Mutating a nanobody against an ATP synthase delta/epsilon domain protein

The target was an ATP synthase F1 complex delta/epsilon subunit N-terminal domain-containing protein from candidate phyla bacteria.

Target sequence, possibly one domain of the protein: MAEQPRFKVKVFSPYQTFYKGTALSLSAQNATGPFDVLFNHGNFFTLISPGIVRVDTGYDTVEIEVTRGIMRVADNNVTLFANV

Starting nanobody, numbered sequentially along the chain: EVQLVESGGGLVQAGGSLRLSCAASGRTDDIIFMGWFRQAPGKERTFVARIIPFIDFPYYADSVKGRFTISRDNAKNTVYLQMNSLKPEDTAIYYCAAETLLSDDDDYDYWGQGTQVTVSS

Folding the sequences together gives this model.
Amino acid sequence: MAEQPRFKVKVFSPYQTFYKGTALSLSAQNATGPFDVLFNHGNFFTLISPGIVRVDTGYDTVEIEVTRGIMRVADNNVTLFANV
Amino acid sequence: EVQLVESGGGLVQAGGSLRLSCAASGRTDDIIFMGWFRQAPGKERTFVARIIPFIDFPYYADSVKGRFTISRDNAKNTVYLQMNSLKPEDTAIYYCAAETLLSDDDDYDYWGQGTQVTVSS
């Protein structure tokens, strides 16, 4: 049976952690529009535009309202520092 | 898989200054936070300061704001704690800690062995 590949993610603000764990995908938005992050996504660093960030954990979907943020994607690790 | 080594502790008179260093090695790309905690004799370990190294975003406990400054040198994978206007109540073992993506726990995964800071009156 084929295991769906996962990446590590933390979505947090100065005040709380919204999610830390593994994910099948993350959807978000930046100045160029909506985008998705999956396993083996290339490295990039972006500002996050206002909207809902969705994390598909394979078990449920975590939805986080973000007014602004900073995201780093590197080596199957995703860090989103929100509402800063 | 991350090792943290503190240095810079010592004995100093009240009102003086010290700079602590914490060098990280191993899987350092996974680090989200690096920070400092301290433990006075007979007390629980308490938070002092932390930084998010990839965006240089510091946070401080109220008790040290304005006196302590946390900073980073990402080329050396090192975090510094500049401690000014030291008080006897700052006497403690200071521990460096890191939270990483290597664990799913929302907590600091790796700890140094500590460095003693003693502030005499």

All structures and binding changes described here are a model's predictions, not experimental observations.

The first variant combined D29S in CDR1 with L101I in CDR3, and computed binding went up. The binder's D29 had sat close to the target's D75, placing like charges together. Serine removed that charge and formed a hydrogen bond to D75, along with a backbone hydrogen bond to target R72. I101 still rested against target K8, V9 and N77 but lost the leucine's contact with K10. Relief of repulsion is a plausible source of the gain, although the mutations were not tested separately. Both were carried forward in the working design.

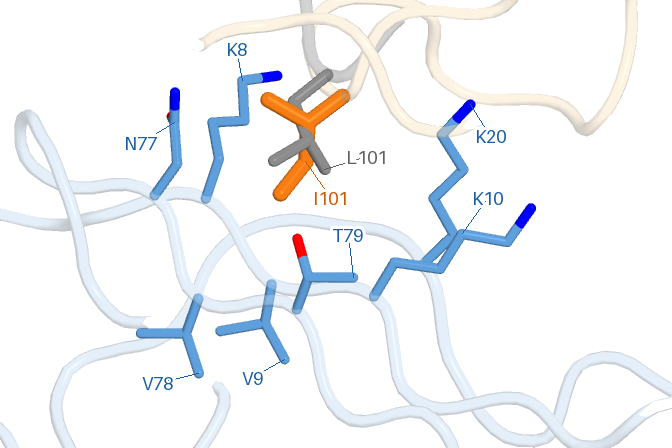
L101I is shown near target K8, V9, K10 and N77, with the old side chain in gray, the new one in orange and target residues in blue. The close-ups each come from a single predicted structure, whose polar contacts are dashed; the text follows the consensus of the predictions, so the two can differ.

With I31T in CDR1 and L102V in CDR3, computed binding went down. The binder's I31 and L102 had made backbone hydrogen bonds to target R72 and K8, respectively. Both bonds disappeared: T31 only grazed R72, and V102 simply leaned on K8. The binder's D106 also lost its salt bridge to target K10 and its hydrogen bond to T17, which suggests that the side-chain changes shifted the loops. Neither mutation was kept.

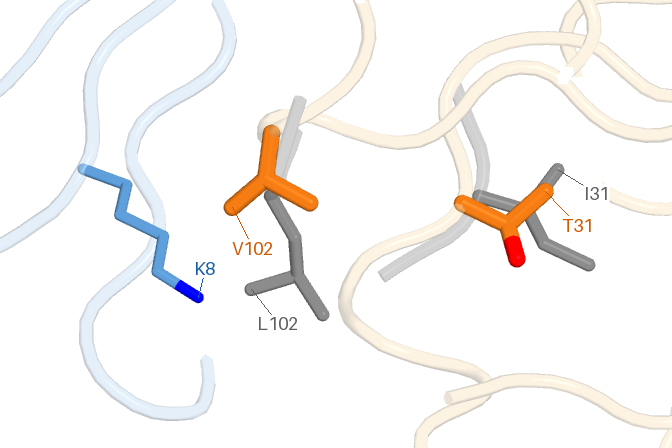
L102V and I31T are shown with target K8.

Pairing F54L in CDR2 with S103R in CDR3 sent computed binding sharply down. The model could not place this variant reliably, so its new contacts are unknown. In the working design, F54 lay against target F45, R72 and T79, and S103 made a backbone hydrogen bond to target K20. Leucine offers less surface than an aromatic ring, and arginine would bring a positive charge near a lysine. Either could have hurt, and the pair was discarded.

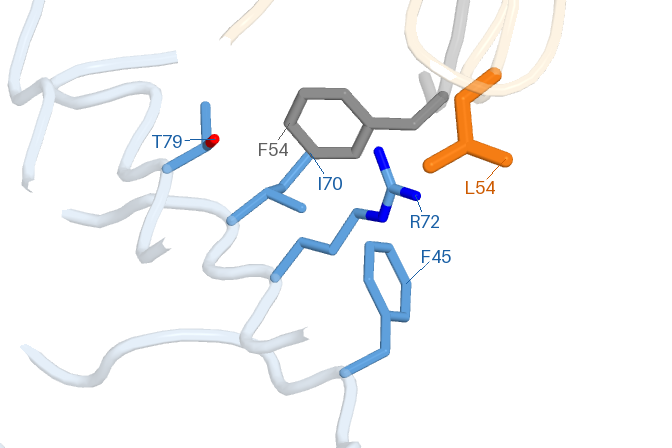
F54L is shown beside target F45, I70, R72 and T79.

S29Y, tried alone in CDR1, brought computed binding down. Tyrosine preserved the backbone hydrogen bond to target R72 but lost the hydrogen bond to D75. Both side chains carry a hydroxyl, but tyrosine holds it at the far end of a rigid ring, so the short reach of serine probably suited this spot better. S29 stayed.

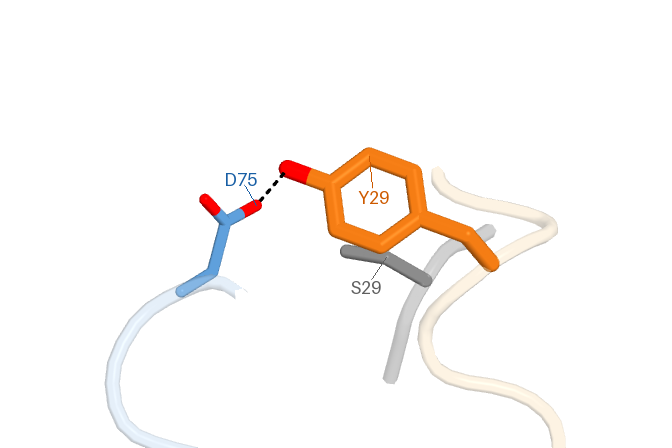
S29Y is shown next to target D75.

The next variant carried I32R in CDR1 with I101V and L102D in CDR3. Computed binding went down steeply, and no trustworthy pose emerged. The binder's I32 had nestled against target K10 and F12, where arginine would replace a nonpolar contact with a charge like that of K10. Valine would shorten the side chain touching target K8, V9 and N77, while aspartate would alter the residue that made a backbone hydrogen bond to K8. Their effects could not be separated, and all were dropped.

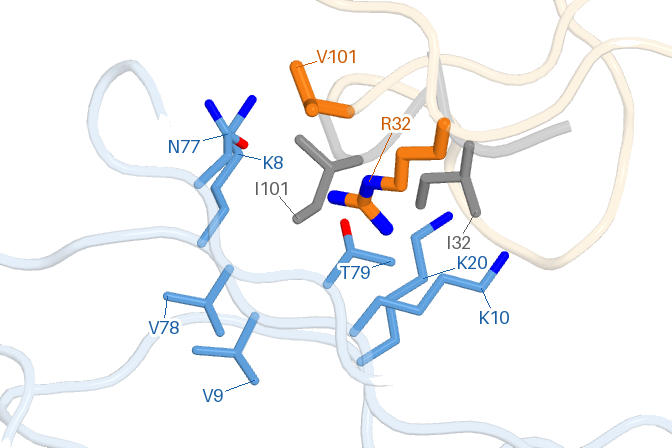
I32R and I101V are shown with target residues including K8, V9, K10 and N77.

For I101V, S103G and D105P, all in CDR3, computed binding went far down, with the pose left uncertain. Besides trimming the side chain against target K8, V9 and N77, these mutations changed S103 and D105, both of which made backbone hydrogen bonds to target K20. Glycine loosens a backbone, whereas proline constrains it and lacks an amide hydrogen. The loop may therefore have lost the shape that matched the target's strand. The working design was unchanged.

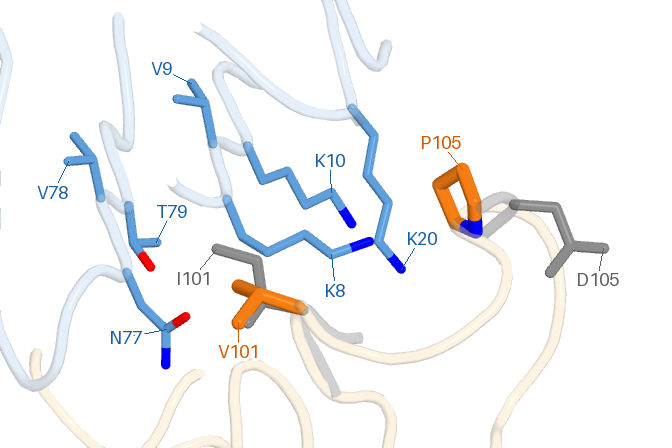
I101V and D105P are shown near target K8, K10 and K20, with the variant laid onto the earlier design's pose.

When R27K in CDR1 accompanied F54L in CDR2, computed binding went down. Binder position 27 only brushed target D75, whether as arginine or lysine. L54 still reached target F45 and R72 but no longer T79, and the binder's nearby F57 lost its contact with target F81. The visible losses were thus in CDR2, suggesting that leucine filled the site less well than phenylalanine, though R27K may have contributed. The variant was set aside.

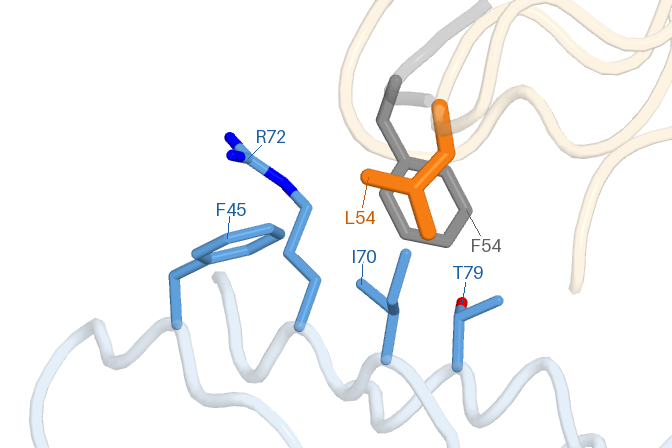
F54L is shown with target F45, I70, R72 and T79.

F54A and F57V in CDR2, together with S103T in CDR3, drove computed binding sharply down. No dependable pose was available to inspect. The CDR2 mutations removed the rings that had covered target F45, R72, T79 and F81, probably leaving too little nonpolar surface there. S103T was a milder change, at a residue that held target K20 through a backbone hydrogen bond, and its own effect could not be read from this result. None was retained.

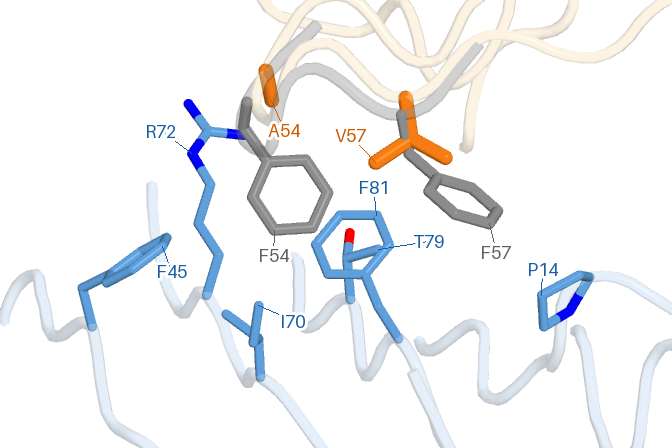
F54A and F57V are shown with target residues including F45, R72, T79 and F81.

Another variant joined F33H in CDR1 to I52S and F54I in CDR2. Computed binding went down by a large margin, and the model settled on no clear arrangement. The binder's F33 and I52 had both touched target F12, with I52 also reaching F81. Histidine and serine are more polar partners for those rings, and isoleucine would remove the flat face that F54 presented to target F45 and R72. A weakened hydrophobic patch is the likely explanation, and the mutations were abandoned.

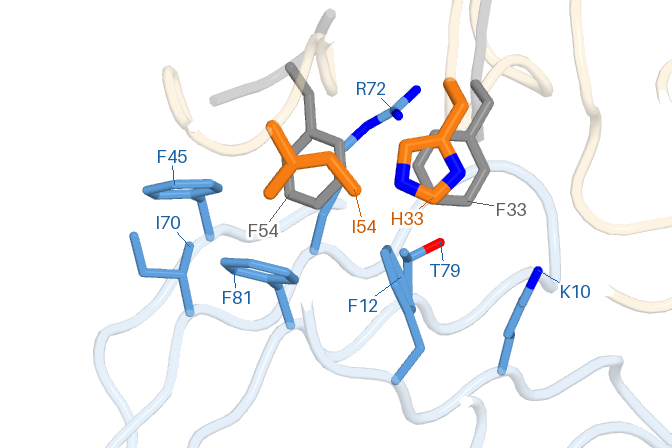
F54I and F33H are shown with target residues including F12, F45, R72 and F81.

Computed binding also went steeply down with F54I and F57H in CDR2 plus I101L in CDR3. The pose was too uncertain to yield contacts. This variant took away the ring against target F45 and offered a more polar one to F81. I101L merely restored the starting residue beside target K8 and N77, which makes the CDR2 mutations the likelier cause. The working design stood.

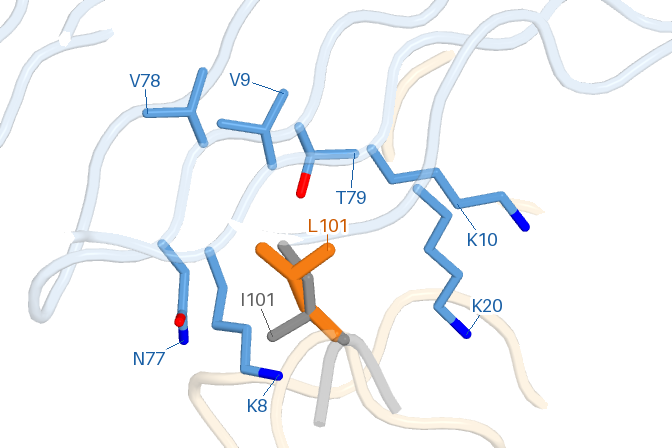
I101L is shown near target K8, V9, K10 and N77, with the variant laid onto the earlier design's pose.

S29G, F54L and T100A changed one residue in each CDR, and computed binding went far down, without a credible pose. Glycine removed the hydroxyl available to target D75, leucine reduced the surface offered to F45, R72 and T79, and alanine replaced a residue that made a backbone hydrogen bond to K20. Small losses across the loops may have added up. These mutations were not adopted.

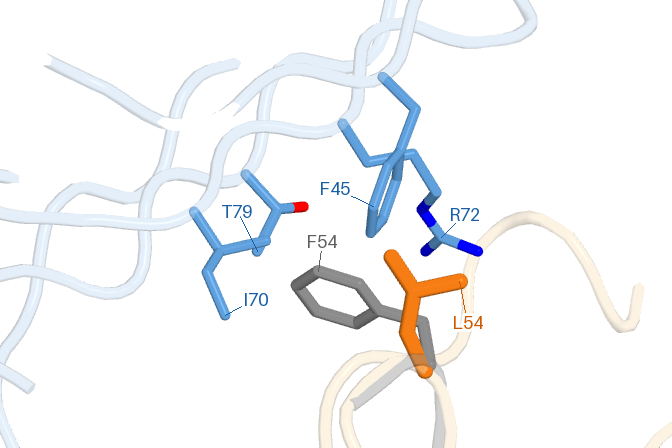
F54L is shown near target F45, I70, R72 and T79, with the variant laid onto the earlier design's pose.

On its own, R50M in CDR2 took computed binding sharply down. The binder's R50 had only skimmed target P14, whereas M50 lay against I70 and F81, with the nanobody in a different pose. The new hydrophobic contacts thus belonged to a rearranged interface. Arginine may have helped support the original arrangement, but its slight contact with the target does not explain so large an effect. R50 remained.

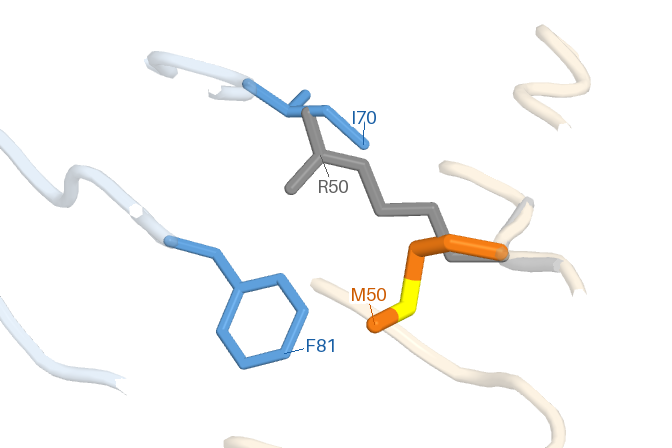
R50M is shown with target I70 and F81, with the old binder laid onto the new pose.

Combining I31L in CDR1 with F54P in CDR2 sent computed binding a long way down, and the nanobody could not be positioned with confidence. Both original residues had met target R72, I31 through a backbone hydrogen bond and F54 through packing. Proline would remove the aromatic surface and might also bend CDR2, although a contribution from I31L cannot be excluded. Both were left behind.

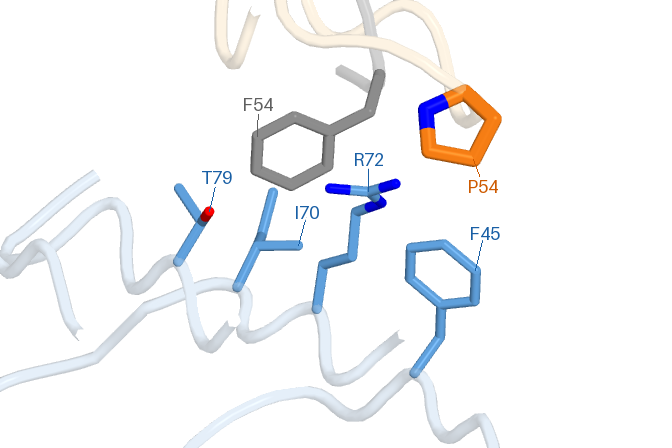
F54P is shown beside target F45, I70, R72 and T79.

With the single CDR1 mutation D30S, computed binding went up. The binder's D30 had formed a hydrogen bond to target N77, while serine made only marginal contact with it, so the contacts do not account for the gain. One possibility is that shedding a negative charge helped a loop lying near target D75. D30S joined the working design.

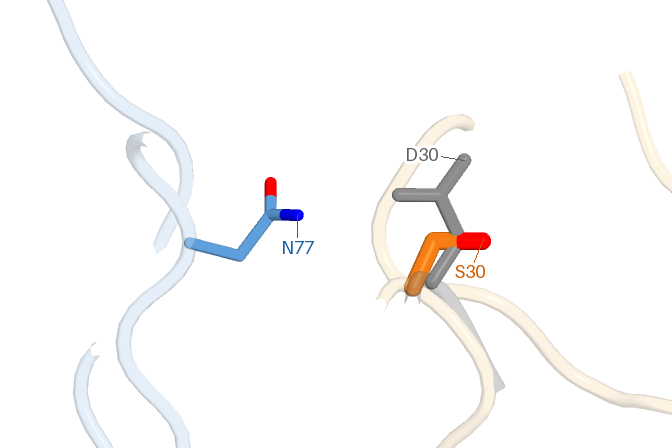
D30S is shown next to target N77.

I55Q in CDR2 and D106F in CDR3 together pushed computed binding steeply down, leaving no reliable pose. The binder's I55 had rested on target I70 and F81, a nonpolar surface likely to suit glutamine poorly. D106 had made a salt bridge to target K10 and a hydrogen bond to T17, neither of which a phenylalanine side chain can supply. Either mismatch could have been responsible, and both mutations were rejected.

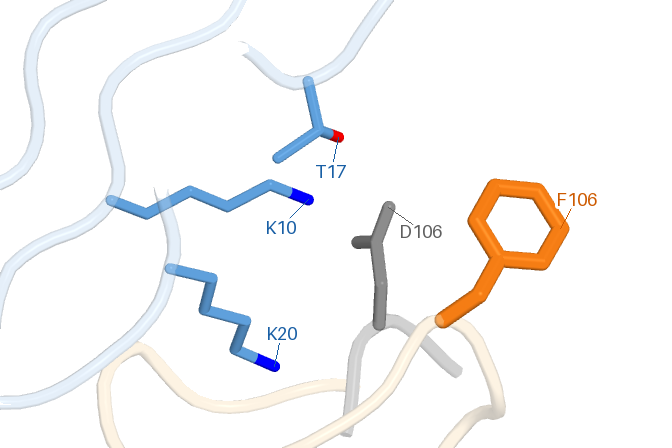
D106F is shown near target K10, T17 and K20, with the variant laid onto the earlier design's pose.

A variant with I32V in CDR1 and I101L and S103T in CDR3 moved computed binding up. V32 kept the contacts with target K10 and F12, and T103 kept the backbone hydrogen bond to K20. L101 gave up target V9 but still touched K8 and N77, reached K10 and K20, and added a backbone hydrogen bond to K8. The binder's S29 also gained packing against target D75. No mutation can take sole credit, but I101L and S103T had each appeared in poorly performing variants, which suggests that the accompanying CDR2 mutations caused those losses. All three were kept.

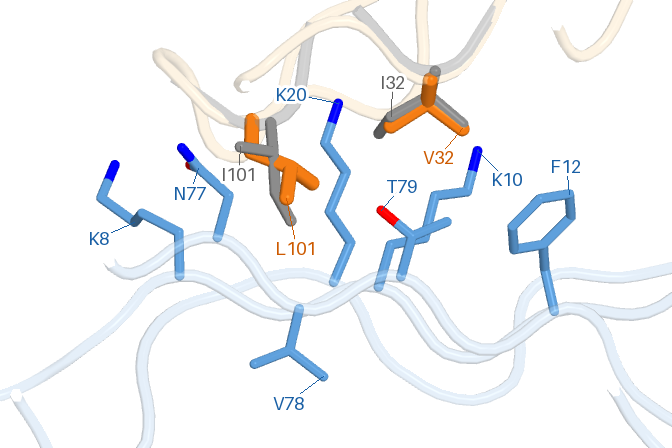
I101L and I32V are shown with target residues including K8, K10, F12, K20 and N77.

That variant was the best overall, with a confidently modelled interface and computed binding far above the start. Position 101 had returned to leucine, leaving D29S, D30S, I32V and S103T as the net changes.

Final nanobody: EVQLVESGGGLVQAGGSLRLSCAASGRTSSIVFMGWFRQAPGKERTFVARIIPFIDFPYYADSVKGRFTISRDNAKNTVYLQMNSLKPEDTAIYYCAAETLLTDDDDYDYWGQGTQVTVSS

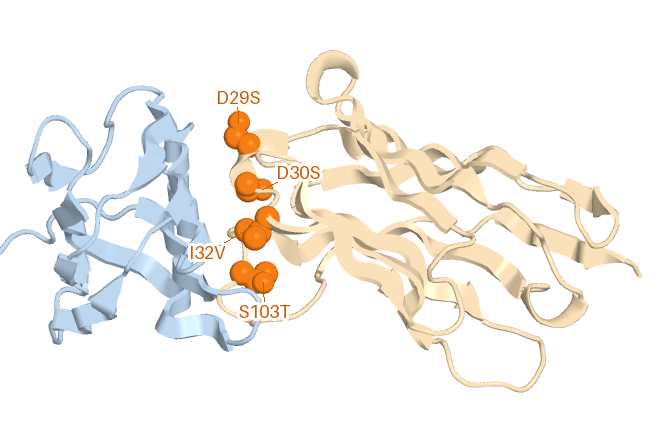
The final complex is shown with the target in pale blue, the binder in pale orange and the side chains that differ from the start as orange spheres.

The predictions favor a binder that covers the target's F12, F45, I70 and F81 with nonpolar side chains. Here these were the binder's F33, I52, F54, I55 and F57, helped by valine or isoleucine at 32. Every variant that replaced F54 fared worse, although each also carried other mutations. Near target D75 and N77, the predictions prefer small, neutral serines at binder positions 29 and 30.

The target's K8, K10 and K20 appear to want acidic partners, supplied by the binder's E99, D104 and D106. They also call for a CDR3 shaped to make backbone hydrogen bonds to K8 and K20, with leucine at 101 and 102 and serine or threonine at 103. The predictions argue against shrinking the hydrophobic patch or making it polar, and against putting like charges beside the target's lysines or D75. They also counsel caution with glycine or proline in the contacting loops, and with replacing the binder's R50, which mattered despite hardly meeting the target.